# Nanobody Swaps Against a Putative Quinol Monooxygenase

The target is a putative quinol monooxygenase from Cyanophyceae.

Target sequence: MSQQSLFVFACITPKSEHFEDALSAVESIIERTRAEAGCQNFSLYQALDRSCFYLFEEWITQEALNTHYEKPYTKAIFEKYKTWLACPPEIRKMNAVKG

Starting nanobody, numbered sequentially: EVQLVESGGGLVQTGDSLRLSCAASGSTDGIVVMAWFRQAPGKQRELVARVLSTGNTYYADFAKVRFTISRDTAKQTVYLQMSSLRPEDTAVYYCAVYKDLERYWGQGTQVTVSS

Predicted complex (target, then binder):
Amino acid sequence: MSQQSLFVFACITPKSEHFEDALSAVESIIERTRAEAGCQNFSLYQALDRSCFYLFEEWITQEALNTHYEKPYTKAIFEKYKTWLACPPEIRKMNAVKG
Amino acid sequence: EVQLVESGGGLVQTGDSLRLSCAASGSTDGIVVMAWFRQAPGKQRELVARVLSTGNTYYADFAKVRFTISRDTAKQTVYLQMSSLRPEDTAVYYCAVYKDLERYWGQGTQVTVSS
Repeated sequence: MSQQSLFVFACITPKSEHFEDALSAVESIIERTRAEAGCQNFSLYQALDRSCFYLFEEWITQEALNTHYEKPYTKAIFEKYKTWLACPPEIRKMNAVKG
Repeated sequence: EVQLVESGGGLVQTGDSLRLSCAASGSTDGIVVMAWFRQAPGKQRELVARVLSTGNTYYADFAKVRFTISRDTAKQTVYLQMSSLRPEDTAVYYCAVYKDLERYWGQGTQVTVSS
């Protein structure tokens, strides 16, 4: 059985004209995402130079993360991102080193 | 389905203050992000400030010292208090809200700062 959460780091690089659109879309779903079963952390950070923004997430299981990706509001964001982003999202799954 | 009405713009002198207001009406449930943008002649529209339903704020660098964004959630109204205005602040100021991944714009209010 798993002894630790699944962590996710995402780097989102919007086209400059869509930075606020892409960022505001995530801001709009923060509370709903944090209320999902299995969401332990969903935190949004912006690069100081506004070149990109970052998500740091913690999910109790892979299944919780999969469920998040299937939410209509998450799917809708990924559809918008096809035209808003300069490159595909960079998504890294991680385990905590200390536990 | 969301209507935005800006007010408070006008002609002022360098050093003056103005307070912009934007009232949202219609289907306003679920508005999390409210923002002010501006567009100077010959420039692209740029973010001035935004405020979330939680109260968290963000300011563009040019605004963070001289401008203050706030919102009244009960009235679904967002404000921009602008102080120490400069000629480079001359622009059409637009209110924006985000609801359900859609951004709604107001018609804009002109702010003109004379030297």

All structures and binding outcomes here are computed predictions, not measurements.

## 1. L52W/Y98E

Label the L52W/Y98E candidate as a predicted gain, loss or neutral change for binding.

Prediction: A large loss. In the incumbent, the starting nanobody, CDR2's L52 rests against target E27 and CDR3's Y98 against target S24, both on one helix. With added bulk at 52 and an acid at 98, no reliable pose emerges. Either swap could be responsible.

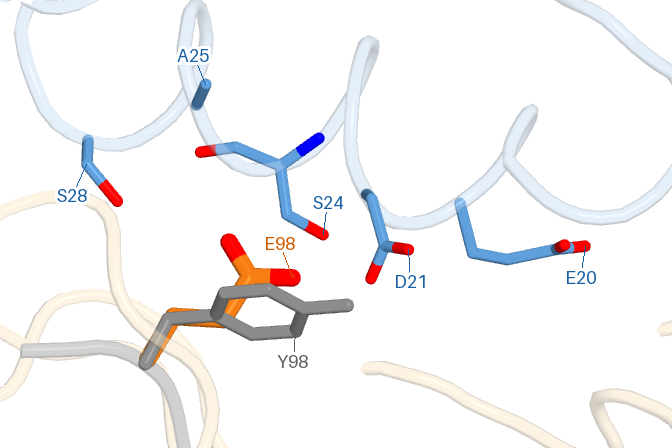
Y98E overlaid on the earlier pose near target E20, D21 and S24, with the old side chain gray, the new one orange and target residues blue. These views use one predicted model apiece and draw its polar contacts as dashes; the text counts only contacts that most of the models share.

## 2. R50L/Y98S

Suppose someone swaps in R50L/Y98S. Is that a predicted upgrade for binding?

Prediction: No, a steep downgrade. Binder R50, in CDR2, lies against target L23 and forms a salt bridge with target E27. Leucine cannot pair charges, and serine removes the ring that covered target S24. The placement becomes uncertain, and the two effects cannot be separated.

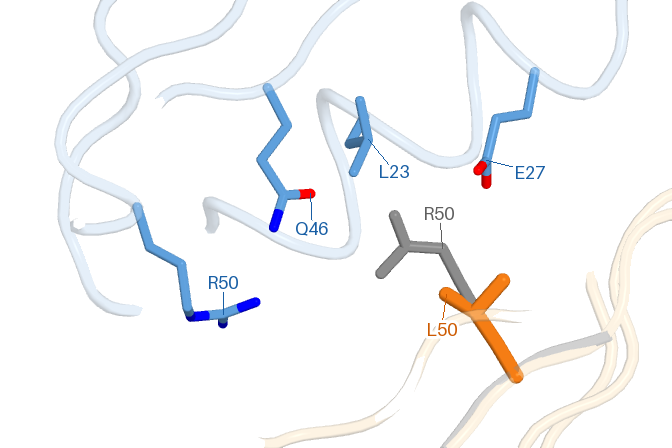
Binder R50L overlaid on the earlier pose near target L23, E27, Q46 and R50.

## 3. R103Y

Could R103Y cost the binder some of its predicted grip?

Prediction: Yes, the grip loosens sharply. R103, in CDR3, makes a salt bridge with target D21. Tyrosine is large but uncharged, so the lost pairing may explain why this candidate finds no convincing fit.

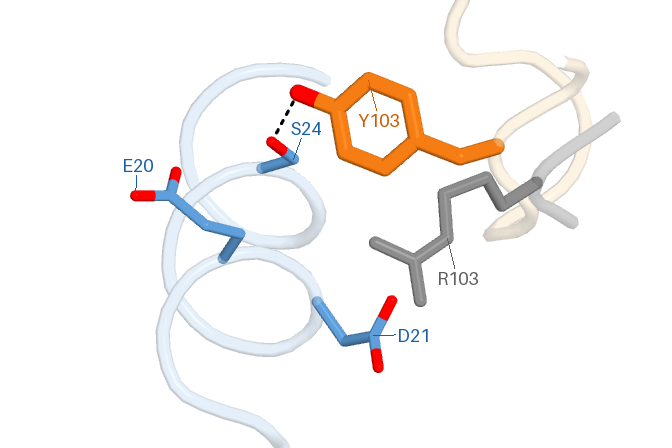
R103Y beside target E20, D21 and S24.

## 4. R103N

Is the R103N candidate predicted to improve on the incumbent?

Prediction: No, a long step backward. Asparagine can form hydrogen bonds, but it is short and neutral, and the pose is again unresolved. Both replacements suggest that target D21 needs a positive partner within reach.

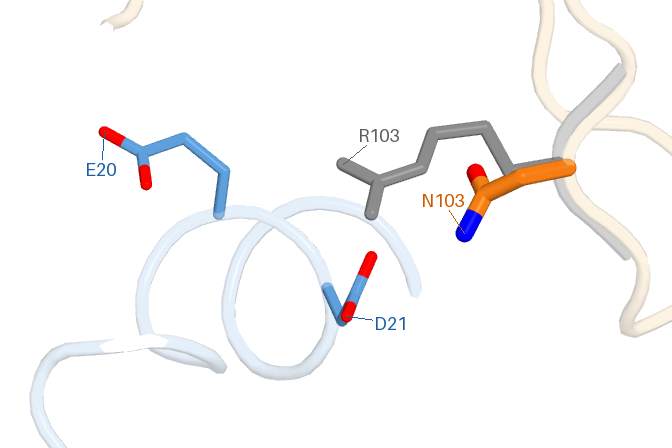
R103N overlaid on the earlier pose near target E20 and D21.

## 5. Y98H

Does Y98H bring stronger predicted binding than the incumbent's?

Prediction: No, binding weakens greatly. Histidine puts a smaller, more polar ring where tyrosine meets target S24, and no dependable pose results. This lone swap suggests that tyrosine's broad face matters.

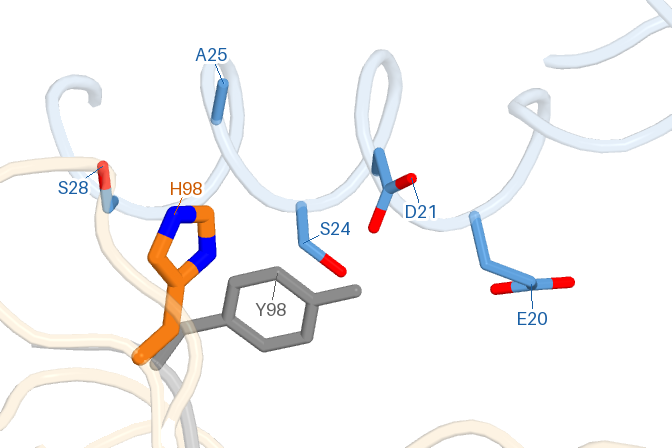
Y98H beside target D21, S24 and A25.

## 6. L101D

Is L101D a predicted gain, a loss or neutral for binding?

Prediction: A large loss. L101, in CDR3, nestles against target A25, A76 and I77, a nonpolar patch spanning two helices. Burying a charge there is probably costly, and the aspartate candidate has no settled position.

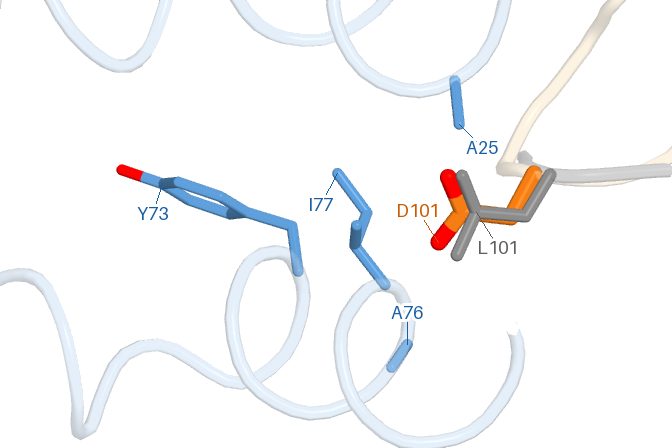
L101D overlaid on the earlier pose near target A25, Y73, A76 and I77.

## 7. V32I

Suppose V32I goes in. Is predicted binding upgraded?

Prediction: No, a severe downgrade. V32, in CDR1, touches target S28. Isoleucine adds just one carbon, yet the model cannot place the binder reliably. Crowding is possible, but the contacts do not explain so large a drop.

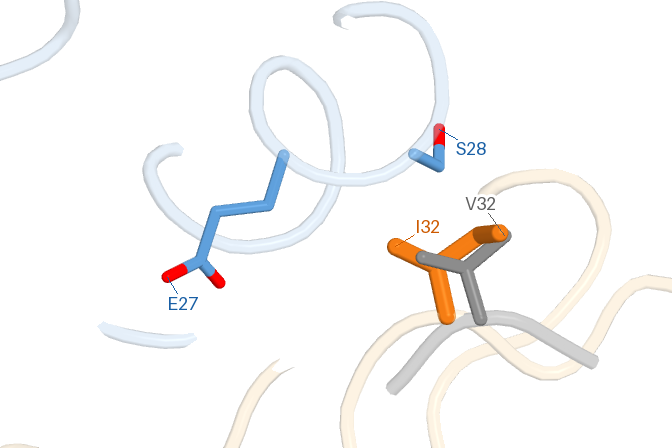
V32I beside target E27 and S28.

## 8. E102W

Could E102W loosen the binder's modelled grip?

Prediction: Yes, considerably. E102, in CDR3, forms a salt bridge with target K80. Tryptophan removes the charge and adds a bulky ring, either of which might explain the absence of a trustworthy pose.

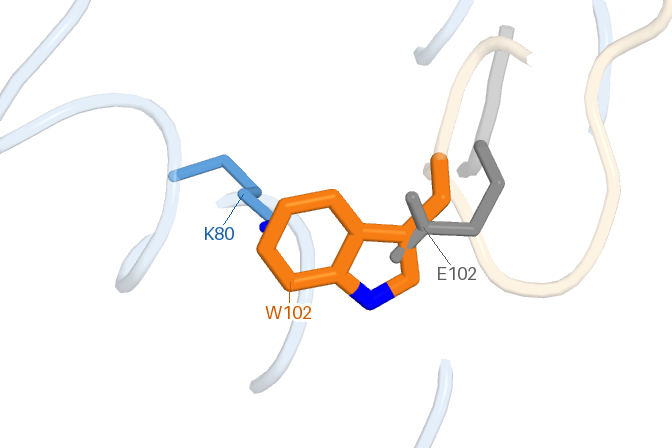
E102W beside target K80.

## 9. L52F/Y98N

Is L52F/Y98N expected to be an improvement on the incumbent?

Prediction: No, a big step backward. Phenylalanine replaces the leucine at target E27, asparagine replaces the tyrosine at target S24, and the docking becomes uncertain. Since Y98H alone does comparable harm, losing tyrosine may be enough, leaving L52F's own effect unknown.

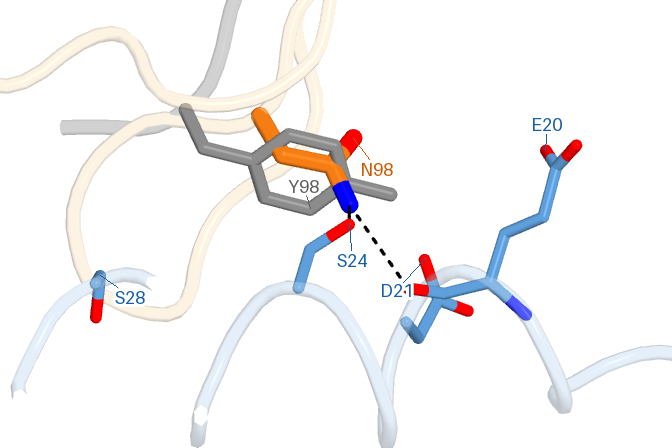
Y98N beside target E20, D21, S24 and S28.

## 10. R50V

Does R50V strengthen predicted binding?

Prediction: No, binding weakens drastically, with no clear pose. Valine ends the like-charge encounter between binder R50 and target R50, but also forfeits the bridge to target E27 and the reach to target L23. Arginine's length and charge apparently outweigh the repulsion.

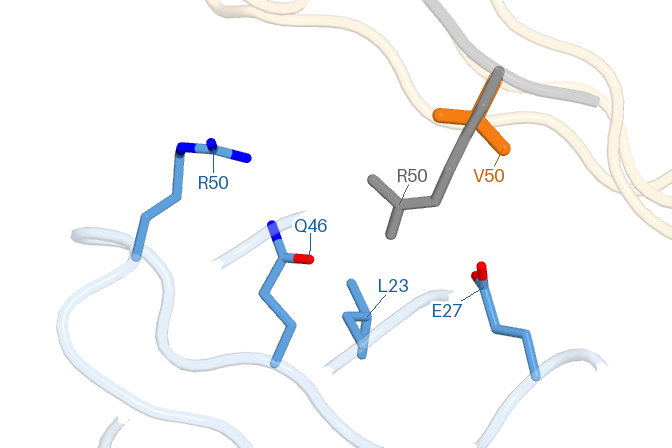
Binder R50V overlaid on the earlier pose near target L23, E27, Q46 and R50.

## 11. L52H

Label L52H as a predicted gain, loss or neutral change.

Prediction: A large gain, and the candidate becomes the incumbent. Like leucine, histidine lies against target E27, but its ring can donate a hydrogen bond and plausibly suits an acidic neighbor better.

Other contacts shift too. Binder V32 reaches target E27, and binder Y98 reaches target E20. Binder Y58 trades its hydrogen bond to target R50 for packing, while binder R50 stops packing against target L23 and E27.

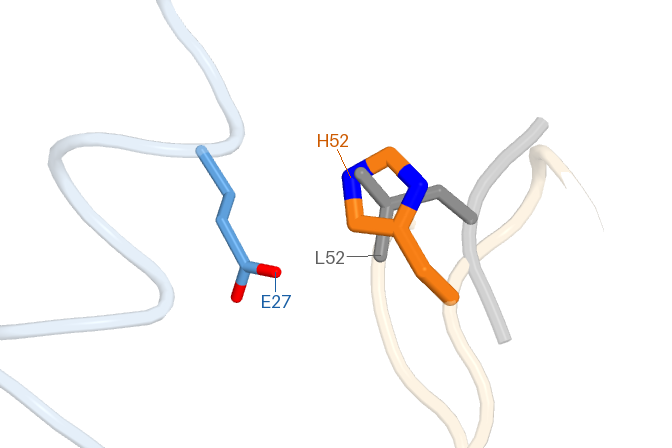
L52H beside target E27.

## 12. S53A/D100F

Suppose someone adds S53A/D100F. Is that a predicted upgrade?

Prediction: Yes, a clear upgrade, and both swaps join the incumbent. In CDR3, D100 only grazes target A25 and S28, whereas F100 fits against target S28, I29, Y73, A76 and I77. Neighboring binder L101 shifts from target A25 toward I77.

Position 53, in CDR2, makes no lasting contact with either side chain. Filling the largely nonpolar patch between the helices is the likelier explanation, though this pair does not isolate it.

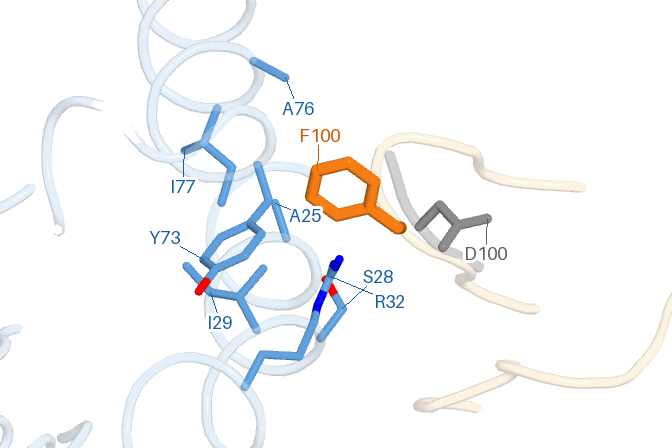
D100F among target S28, I29, Y73, A76 and I77.

## 13. F100M

Could F100M cost the binder some predicted grip?

Prediction: Yes, a great deal. Methionine is also nonpolar, but it is flexible and lacks the flat ring that meets target I29, Y73 and I77. No firm pose remains, suggesting that greasiness alone is insufficient.

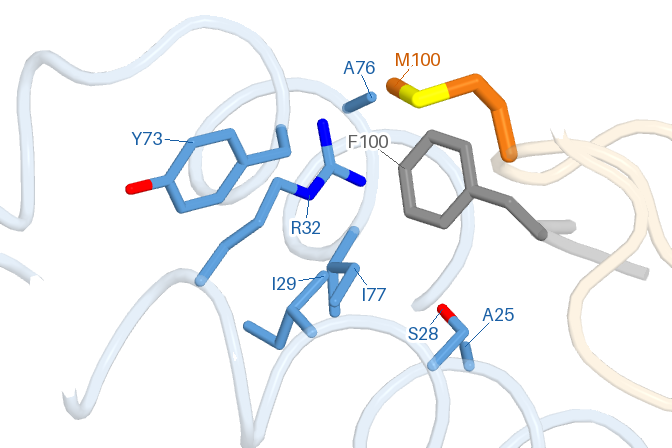
F100M among target S28, I29, Y73 and I77.

## 14. F100V

Is F100V predicted to improve on the incumbent?

Prediction: No, a major step backward, leaving the placement in doubt. Valine is probably too short to span the patch from target S28 to I77 as phenylalanine does.

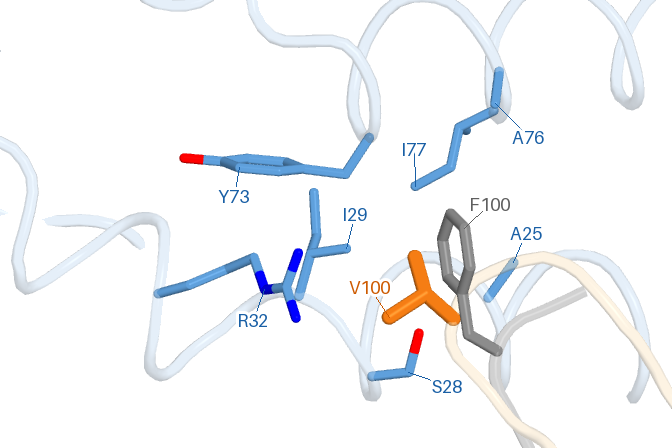
F100V among target S28, I29, Y73 and I77.

## 15. V33I

Does V33I produce stronger predicted binding than the incumbent's?

Prediction: Yes, much stronger, and the swap is carried forward. V33, in CDR1, only brushes target S24 and E27. Isoleucine packs against target L23 and S24, so its extra carbon seems to fill a gap.

Binder V32 gains contact with target S24, and framework L47 with target R50. Binder R50 gives up its bridge to target E27 and hydrogen-bonds to target Q46. Framework F37 leaves target E20, and binder F100 leaves target A76.

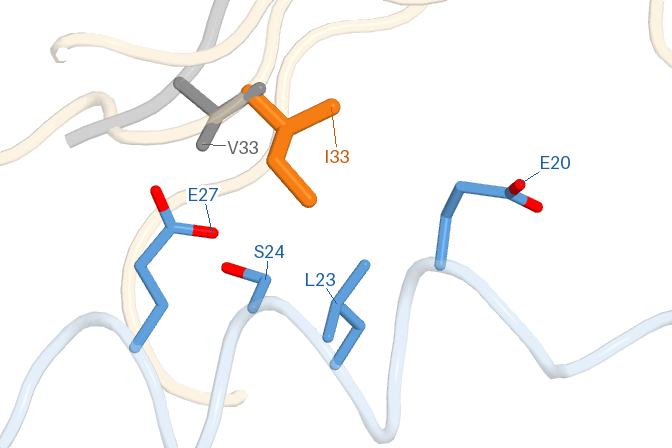
V33I beside target L23, S24 and E27.

## 16. F100D

Is F100D a predicted gain, a loss or neutral?

Prediction: A large loss. The incumbent's F100 contacts target A25, S28, I29, Y73 and I77, and its backbone hydrogen-bonds to S28. Restoring aspartate puts a charge at this mostly nonpolar site and leaves no credible pose. Because binder A53 stays, this supports phenylalanine as the main contributor in candidate 12.

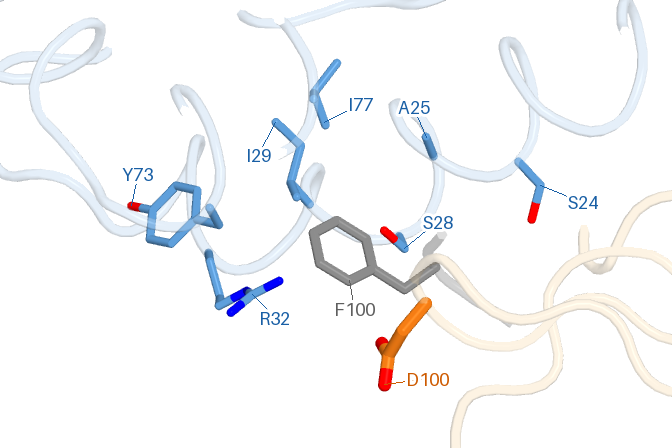
F100D among target A25, S28, I29, Y73 and I77.

## What the target wants

The best design is candidate 15, which carries V33I/L52H/S53A/D100F. It is predicted to bind far better than the starting nanobody, with a confidently modelled interface.

Final sequence: EVQLVESGGGLVQTGDSLRLSCAASGSTDGIVIMAWFRQAPGKQRELVARVHATGNTYYADFAKVRFTISRDTAKQTVYLQMSSLRPEDTAVYYCAVYKFLERYWGQGTQVTVSS

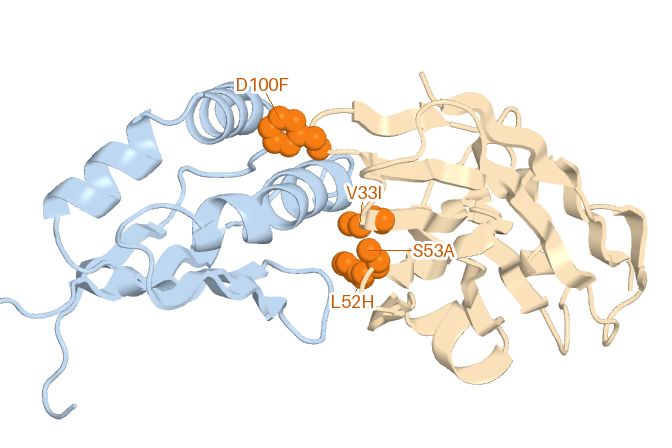
The final complex, with the target pale blue, the binder pale orange and side chains that differ from the start as orange spheres.

The predictions favor nonpolar packing between the target's helices. Binder position 100 does best with phenylalanine, against target I29, Y73 and I77, and 101 with leucine, against target A25, A76, I77, K80 and W84. Along the helix bearing target S24, they favor binder Y98, the compact V32 and the slightly longer I33.

The target's acids appear to want polar or positive partners. In the final model, binder H52 hydrogen-bonds to target E27, binder R50 forms a salt bridge with target E20, and binder R103 forms one with target D21. Binder E102 also seems worth keeping, although its early bridge to target K80 is absent from the final contacts.

The predictions argue against aspartate at binder 100 or 101, methionine or valine at 100, smaller side chains at 98, neutral replacements for either arginine, and added bulk at 32 or 102.